# A Nanobody at the Proline Loop of VapC

A proline in a surface loop of the ribonuclease VapC from Ruania offers a partner both a nonpolar ring and a backbone available for hydrogen bonding. That loop and its neighboring helices form the site considered here for a 113-residue nanobody. All structures and binding outcomes are computed predictions, not laboratory measurements.

Target sequence: MIVVDTNVLSEPLRPSPDPLVLAWLAGHQQQIALTTISIAELLYGARRLPKGRGQSHLLAAIDQLVESAADRLYDFDRAAAASYASLRSERDRAGQPGATEDLMIAGICRVHHASLATRNGRDFLGCGLQLIDPWSPHTTQP

Starting nanobody: QVQLVESGGGLVQPGRSLRLSCAASGYDFSDFSTAWYRQAPGKQRELVASISINGGTYYADSVKGRFTISRDNGKNTVYLQMNSLKPEDTAVYYCNVAVLFYWGQGTQVTVSS

Here is the predicted structure of the unmutated complex.
């Protein structure tokens, strides 16, 4: 399974999506998993928009996305919380603190033994994850 | 509830044309990008063409110059005009709008003598 971050997940919803990312998502649709952390970020981004037709359509699109992926939507549950706490402690000791949301996503990925698709792979270095950049088809190994 | 219905497929001879339609309900195409994909037997689904919210278009190299994507926002419909069809274009054609995991049944295009 490949967990996608918010940037990857939002690409089809953008006004001018990158066709390489669209093709990547279509080719991997059976392997893709989402997190409730990314859904929270999408919903927050939509609720920041002015009230009106654009906001309402984006909220509806996010609801359909969540509904369609219900069996592949990973929660930040008790196991993910334990994984996050261990990962954050390790990174703090190494002098490499990360954003809370990023470390929560990384914790979820570790619980599920999932790869992470992200545009910002540097934010996840040292988290023990296999990283994939859908914008750059060649994976750079650490 | 979003529903996408593809139509306009059929059996045609090489060099002929078809026009595919993707009609949406419960959804406004003007707010999101729409794309056509195709899947031939034993092959992966591939992106054929897309049209962005701003009207910008993308075409796969294999169809560039032969296929044209367009939309009619008044009818909430996206079209794929397929000219100079080749046997290699034989596939099931699907449309998708901003929802990666919803795929209709598609429409079959068969190009054969």
């Amino acid at each position: 399974m490949i967990v996608v971050d918010t940037n990857v997940l939002s690409e089809p919803l953008r006004p001018s999506p990158d066709p390489l990312v669209l093709a990547w998502l279509a080719g991997h649709q059976q392997q893709i998993a989402l997190t409730t952390i990314s859904i929270a970020e999408l919903l927050y981004g939509a609720r920041r928009l002015p009230k009106g037709r654009g906001q309402s359509h984006l909220l509806a699109a996010i609801d359909q996305l969540v509904e369609s992926a219900a069996d592949r939507l990973y929660d930040f549950d008790r196991a993910a919380a334990a994984s996050y706490a261990s990962l954050r402690s390790e990174r703090d000791r190494a002098g490499q603190p990360g954003a809370t949301e990023d470390l929560m996503i990384a914790g979820i990925c570790r619980v599920h033994h999932a790869s992470l698709a992200t545009r910002n792979g540097r934010d996840f270095l040292g988290c023990g994850l296999q990283l994939i950049d859908p914008w750059s088809p060649h994976t750079t190994q650490p | 509830q979003v529903q996408l219905v593809e139509s306009g497929g059929g059996l045609v001879q090489p060099g002929r044309s078809l026009r595919l339609s993707c009609a949406a309900s419960g959804y406004d195409f003007s707010d999101f990008s729409t794309a056509w994909y195709r899947q031939a037997p034993g092959k992966q689904r591939e992106l054929v063409a897309s049209i962005s919210i701003n009207g910008g278009t993308y075409y796969a190299d294999s169809v560039k110059g032969r296929f044209t994507i367009s939309r009619d926002n008044g009818k909430n419909t996206v079209y794929l005009q397929m000219n100079s069809l080749k046997p290699e274009d034989t596939a099931v054609y699907y449309c998708n709008v901003a929802v990666l995991f919803y795929w209709g049944q598609g429409t079959q295009v068969t190009v054969s003598s």

Numbering is sequential along each chain and follows no antibody scheme. Initially, Ile53 in the binder's CDR2 loop pairs backbone to backbone with that proline, target Pro15. CDR1 meets target Arg53 and His57, CDR3 lies against the helices around target Leu25 and Leu65, and the framework covers target Pro19, Ala23 and Ala26. Each mutant is made from, and compared with, the baseline, meaning the best design so far.

## CDR2 beside target Ser16

The mutation N54D replaces binder Asn54, which only grazes target Pro15 and Ser16. Versus the baseline, N54D is predicted to bind better, and it is carried forward. Asp54 makes a hydrogen bond to target Ser16, plausibly because a carboxylate is a stronger acceptor than an amide of similar size.

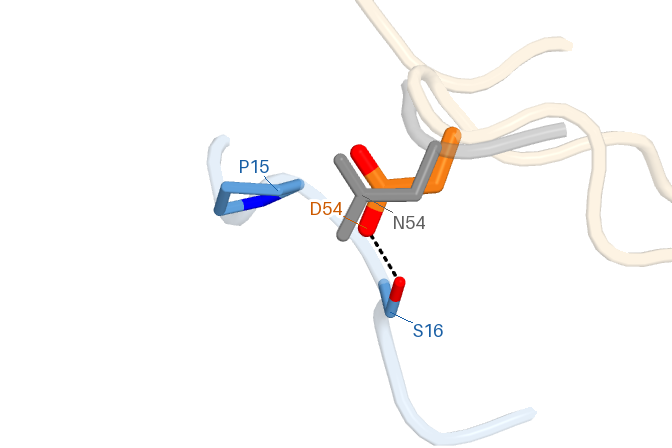
N54D beside target Pro15 and Ser16, with the old side chain gray, the new one orange and target residues blue. In every panel, a dashed line is a polar contact in that particular model; only those that persist from model to model count as bonds in the text.

S52R lengthens binder Ser52, which rests against target Ser16. With S52R, the binder is expected to grip the target far worse, and serine stays. No reliable pose emerges, so new contacts cannot be assigned. Arginine may simply be too large for a position so near the loop.

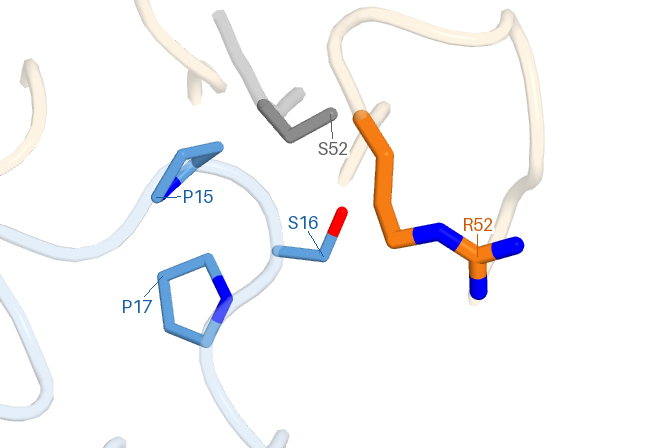
S52R beside target Pro15, Ser16 and Pro17.

## CDR3 against the helices

D31N+L100Y+F101M alters binder Asp31, hydrogen-bonded to target His57; Leu100, which brushes target Gln29; and Phe101, which contacts target Gln29, Ile32, Leu65, Ser68, Ala69 and Arg72. The bottom line is poorer predicted binding, and the mutant is set aside. Asn31 keeps the hydrogen bond and Tyr100 reaches target Leu9, Pro12, Leu25 and Leu65, but Met101 retains only Leu65. The loss at position 101 may outweigh the gain next door, although the effects cannot be separated.

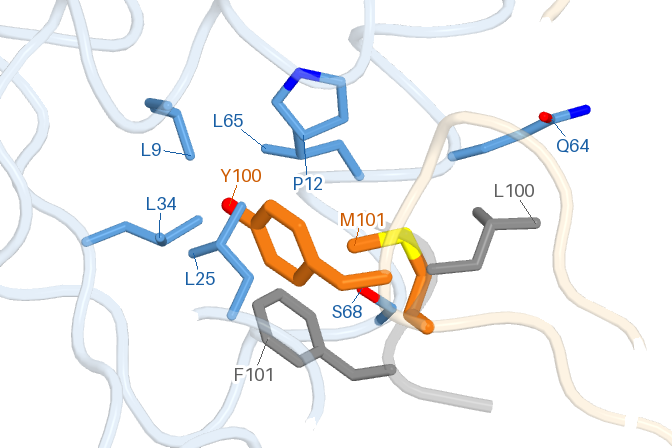
L100Y+F101M with target residues including Leu9, Pro12, Leu25 and Leu65.

F101L changes only binder Phe101, whose ring spans the patch from target Gln29 to Arg72. According to the model, F101L likely enhances binding, and it joins the baseline. Leu101 settles in a different place, among target Leu13, Ala61, Gln64 and Leu65, while binder Val99 gains target Leu22, Leu25 and Ala26. The compact, branched side chain appears to let CDR3 seat more snugly on this largely aliphatic surface.

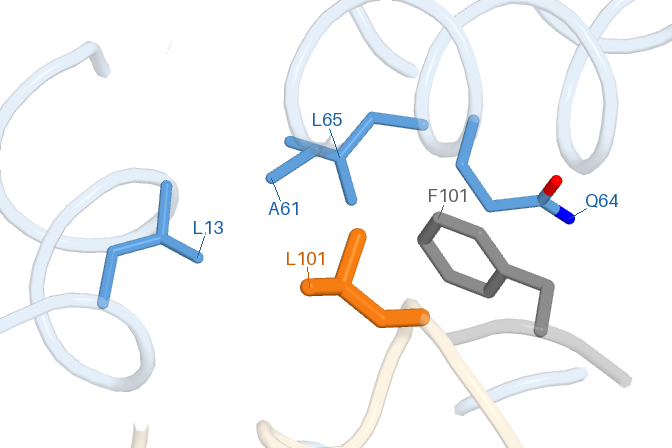
F101L among target Leu13, Ala61, Gln64 and Leu65, with the old binder laid onto the new pose.

## CDR1 near target Arg53 and His57

D31Y replaces binder Asp31, which forms a salt bridge with target Arg53 and a hydrogen bond with target His57. In the modelled complex, the mutant binds about as favorably as the baseline, which is unchanged. Tyr31 lies along target Arg53, Gly54 and His57, and binder Val99 loses target Leu22. Aromatic packing seems roughly to repay the polar interactions given up.

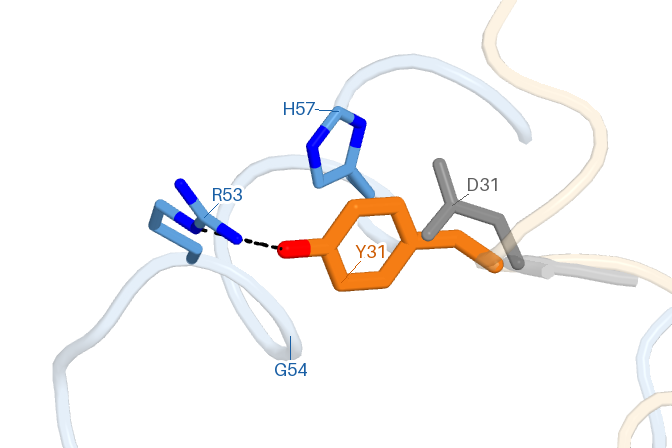
D31Y beside target Arg53, Gly54 and His57.

S30D puts a negative charge at binder Ser30, just within reach of target Arg53. Against the baseline, S30D is predicted to bind far worse and is dropped. Asp30 finds no lasting partner, and packing against target His57 passes from binder Asp31 to Asp28. A nearby arginine thus does not guarantee a salt bridge, but these small changes do not explain so large a loss.

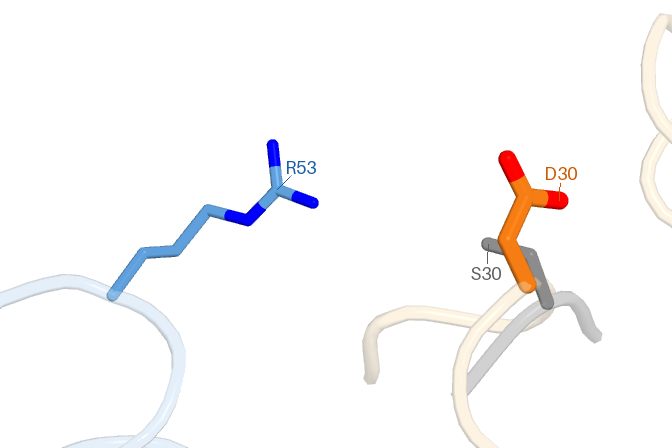
S30D near target Arg53.

## The loop and its flanking helices

D31Y+S52G+I53R changes binder Asp31, paired with target Arg53 and His57; Ser52, against target Ser16; and Ile53, on target Pro15. With these mutations, the computed grip is far worse, and none is kept. The pose shifts, placing Tyr31 against target His57, Leu58 and Ala61. Gly52 scarcely reaches the loop, while binder Arg53 holds Pro15 and bonds to the backbone of target Leu13. Binder Ala98 loses target Pro12 and Val99 loses target Leu22 and Leu25, suggesting that the shift costs CDR3 its fit.

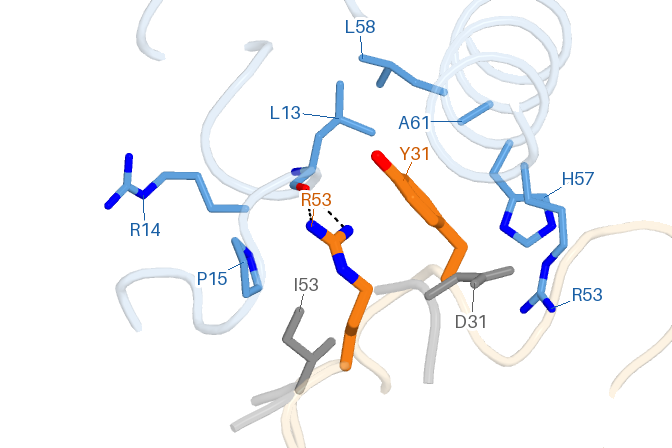
D31Y+I53R with target residues including Leu13, Pro15, His57, Leu58 and Ala61.

D31Y+Y58M+L101H combines the same CDR1 mutation with changes to binder Tyr58, on target Pro19, and Leu101, in the patch around target Leu13 and Leu65. The net prediction is much poorer binding, so the baseline stands. Met58 still meets Pro19, but the pose moves: Tyr31 extends toward target Gln64, and His101 hydrogen-bonds to target Arg72 and the Gln29 backbone. Binder Ile53 loses its backbone bond to Pro15. Polar histidine may suit the aliphatic patch poorly, though it is not tested alone.

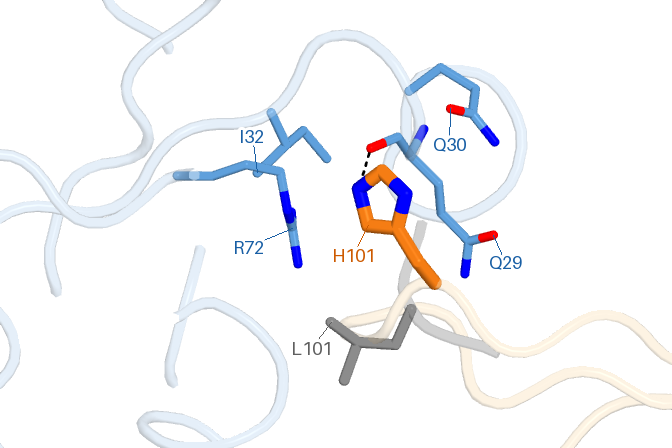
L101H with target Gln29, Gln30, Ile32 and Arg72, the old binder laid onto the new pose.

I53R by itself replaces the binder isoleucine that lies on target Pro15. The model indicates that I53R likely diminishes binding greatly, and isoleucine stays. The arginine preserves both the backbone hydrogen bond and the contact with the proline, so the contacts leave this result unexplained.

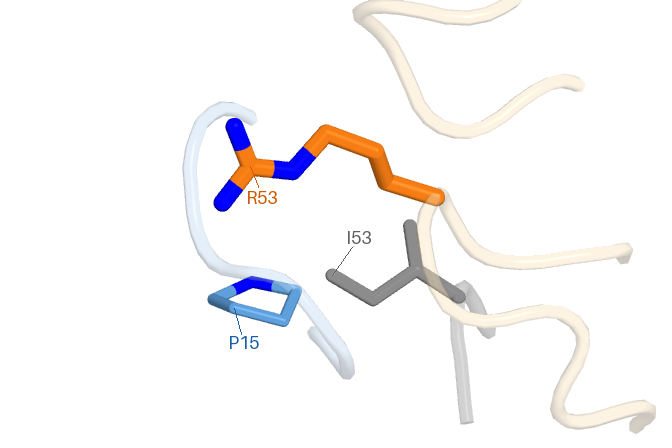
I53R beside target Pro15.

S52N modestly enlarges binder Ser52, the neighbor of target Ser16. In the computed complex, this mutant binds about as favorably as the baseline and is not adopted. Asn52 keeps the same contact, which suggests room for a small amide where arginine is not accommodated.

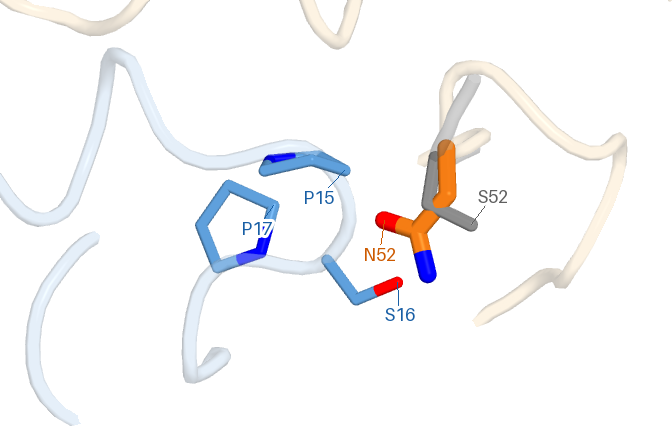
S52N beside target Pro15, Ser16 and Pro17.

## CDR1 between helix and loop

D31Y+S33T+A98G alters binder Asp31, the partner of target Arg53 and His57; Ser33, against target Pro17; and Ala98, against target Pro12. Relative to the baseline, it is predicted to bind better, and all three mutations are carried forward. Tyr31 covers target Arg53, Gly54 and His57, Thr33 stays on Pro17, and Gly98 only skims Pro12. The backbone of binder Leu101 gains a hydrogen bond to target Gln64. Since D31Y alone is neutral, the gain probably needs threonine's extra methyl, glycine's backbone freedom or the combination.

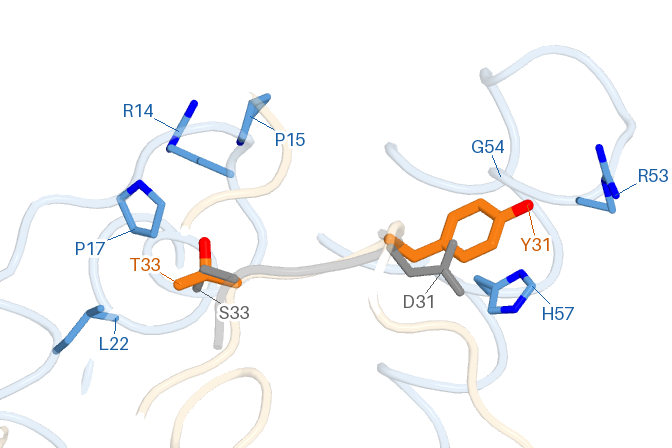
D31Y+S33T with target residues including Pro17, Arg53, Gly54 and His57.

F32I removes the ring of binder Phe32, which sits among target Leu13, His57, Leu58 and Ala61. With F32I, the binder is expected to hold the target less well, and phenylalanine stays. Ile32 reaches only Leu13. Although binder Leu101 gains target Ala69, Val99 loses target Leu25 and Ala26, and binder Tyr37 loses a hydrogen bond to the target Leu22 backbone. Isoleucine is probably too short to fill the space the ring occupies.

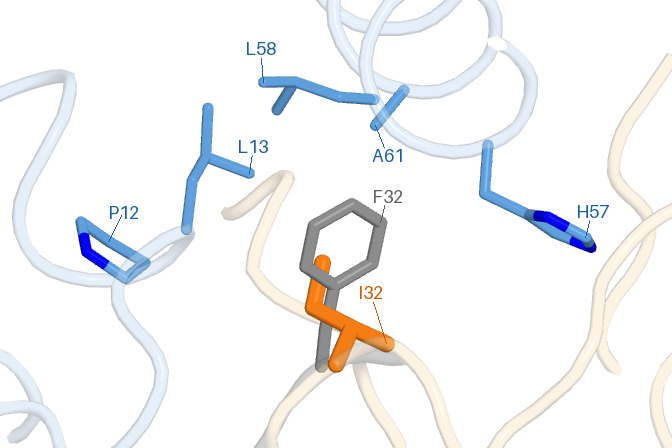
F32I among target Pro12, Leu13, His57, Leu58 and Ala61.

S30D recurs on the current baseline, where binder Ser30 has no stable contact with the target. The upshot is essentially unaffected predicted binding, and serine is retained. Asp30 likewise touches nothing consistently. Its earlier penalty may have involved repulsion from neighboring binder Asp31, now a tyrosine, though the baselines differ elsewhere too.

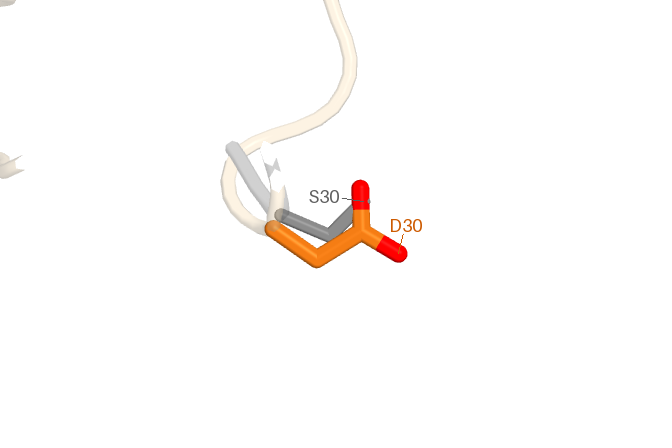
S30D, with no target residue close enough to be drawn.

## CDR2 around target Pro15

S30D+S52G+I53R adds to that mutation changes at binder Ser52, now lightly touching target Pro15 through Pro17, and Ile53, on Pro15. By the model's account, the combination likely weakens binding severely, and it is discarded. Gly52 grazes Pro15, while binder Arg53 keeps its hold there and bonds to the target Leu13 backbone. The pose shifts: binder Tyr31 leaves target Arg53 for Leu58 and Ala61, and CDR3 loses contacts with target Ala26 and Gln29. The added bond apparently cannot offset this displacement.

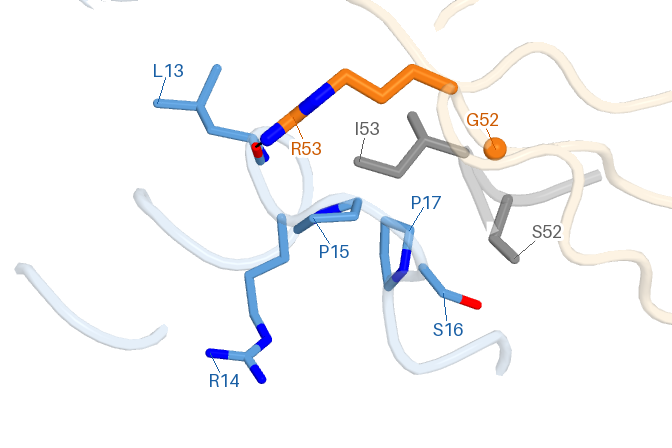
S52G+I53R beside target Leu13 through Pro17.

I53R alone is also made on this baseline, again replacing the isoleucine against target Pro15. In the predicted complex, it binds about as favorably as the baseline and is not adopted. The Pro15 contacts persist, and binder Trp103 gains a hydrogen bond to target Gln29. Why arginine is tolerated now is unclear. With S30D and I53R each neutral here, the preceding loss points to S52G, alone or in combination.

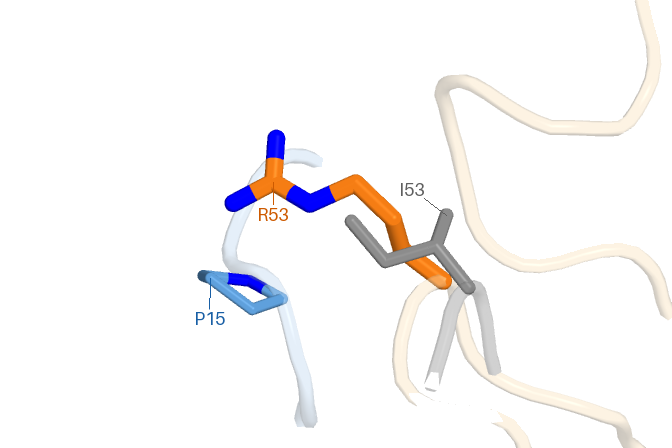
I53R next to target Pro15.

F29I+S52G+I53R joins the same two changes at the Pro15 loop to one at binder Phe29, which has no persistent target contact. Versus the baseline, it is predicted to bind far worse and is rejected. Ile29 remains unengaged, Gly52 hardly meets Pro15, and binder Arg53 keeps the backbone pairing. The pose shifts, and despite new contacts elsewhere, binder Phe32 loses target Leu13, Val99 loses target Pro12, and Tyr37 loses its bond to target Leu22. Every mutant containing Gly52 moves, suggesting that glycine loosens CDR2, although it always appears with I53R.

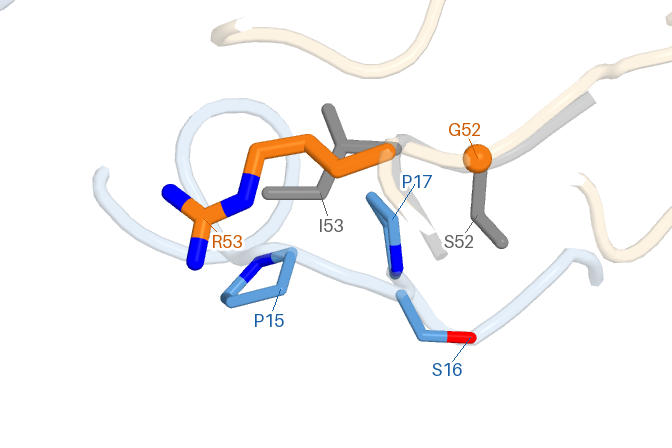
S52G+I53R beside target Pro15, Ser16 and Pro17.

## CDR1 from target His57 to Pro17

D28H+Y31S+T33F changes binder Asp28, which brushes target His57; Tyr31, along target Arg53, Gly54 and His57; and Thr33, on target Pro17. With these mutations, the modelled grip is far worse, and the baseline is kept. His28 has no steady partner, Ser31 contacts only His57, to which it hydrogen-bonds, and Phe33 spreads over target Pro12, Pro17 and Leu22. Binder Leu101 loses both its bond and its packing with target Gln64. The bulky ring may wedge the surfaces apart, but the loss of Tyr31 could also contribute.

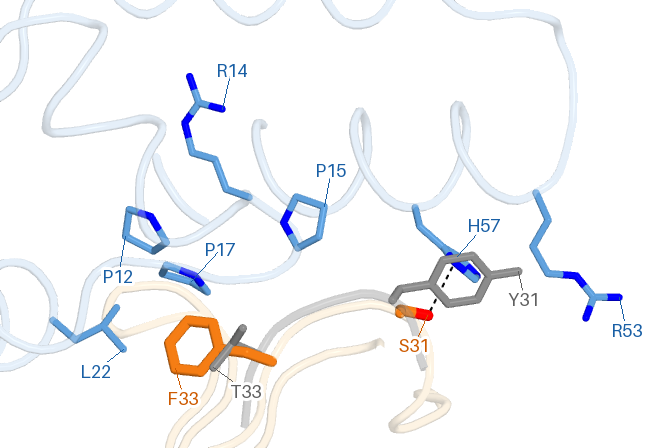
Y31S+T33F with target residues including Pro12, Pro17, Leu22, Arg53 and His57.

## The interface as a whole

The best design carries D31Y+S33T+N54D+A98G+F101L. It is predicted to bind far better than the starting nanobody, and its interface is modelled with confidence.

Final nanobody: QVQLVESGGGLVQPGRSLRLSCAASGYDFSYFTTAWYRQAPGKQRELVASISIDGGTYYADSVKGRFTISRDNGKNTVYLQMNSLKPEDTAVYYCNVGVLLYWGQGTQVTVSS

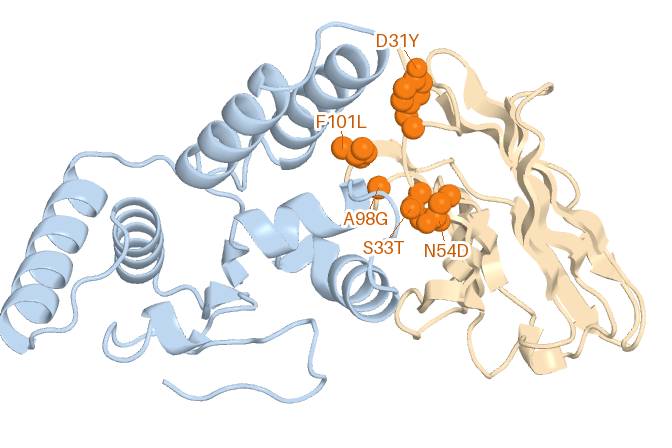
The whole final complex, target pale blue and binder pale orange, with side chains that differ from the start as orange spheres.

On the target's helices, the predictions favor well-fitted nonpolar side chains: aromatic Phe32 against target Leu13 and His57, Val99 against target Leu22, Leu25 and Ala26, and leucine in preference to phenylalanine at binder position 101. Binder position 31 accepts aspartate or tyrosine, with Tyr31, Thr33 and Gly98 favored as a set. Binder Tyr37, Leu47 and Tyr58 cover the stretch from target Pro19 to Ala26.

At the proline loop, they favor a backbone pairing between binder position 53 and target Pro15, with isoleucine more dependable than arginine. Beside it they favor a small polar residue at 52 and an aspartate at 54 to engage target Ser16. They disfavor arginine at binder position 52, isoleucine at 32, and the tested combinations containing Gly52, Phe33, His101 or Tyr100 with Met101, while Asp30 is neutral at best. In these predictions, a new hydrogen bond is worth little if CDR1 and CDR3 lose their seating on the helices.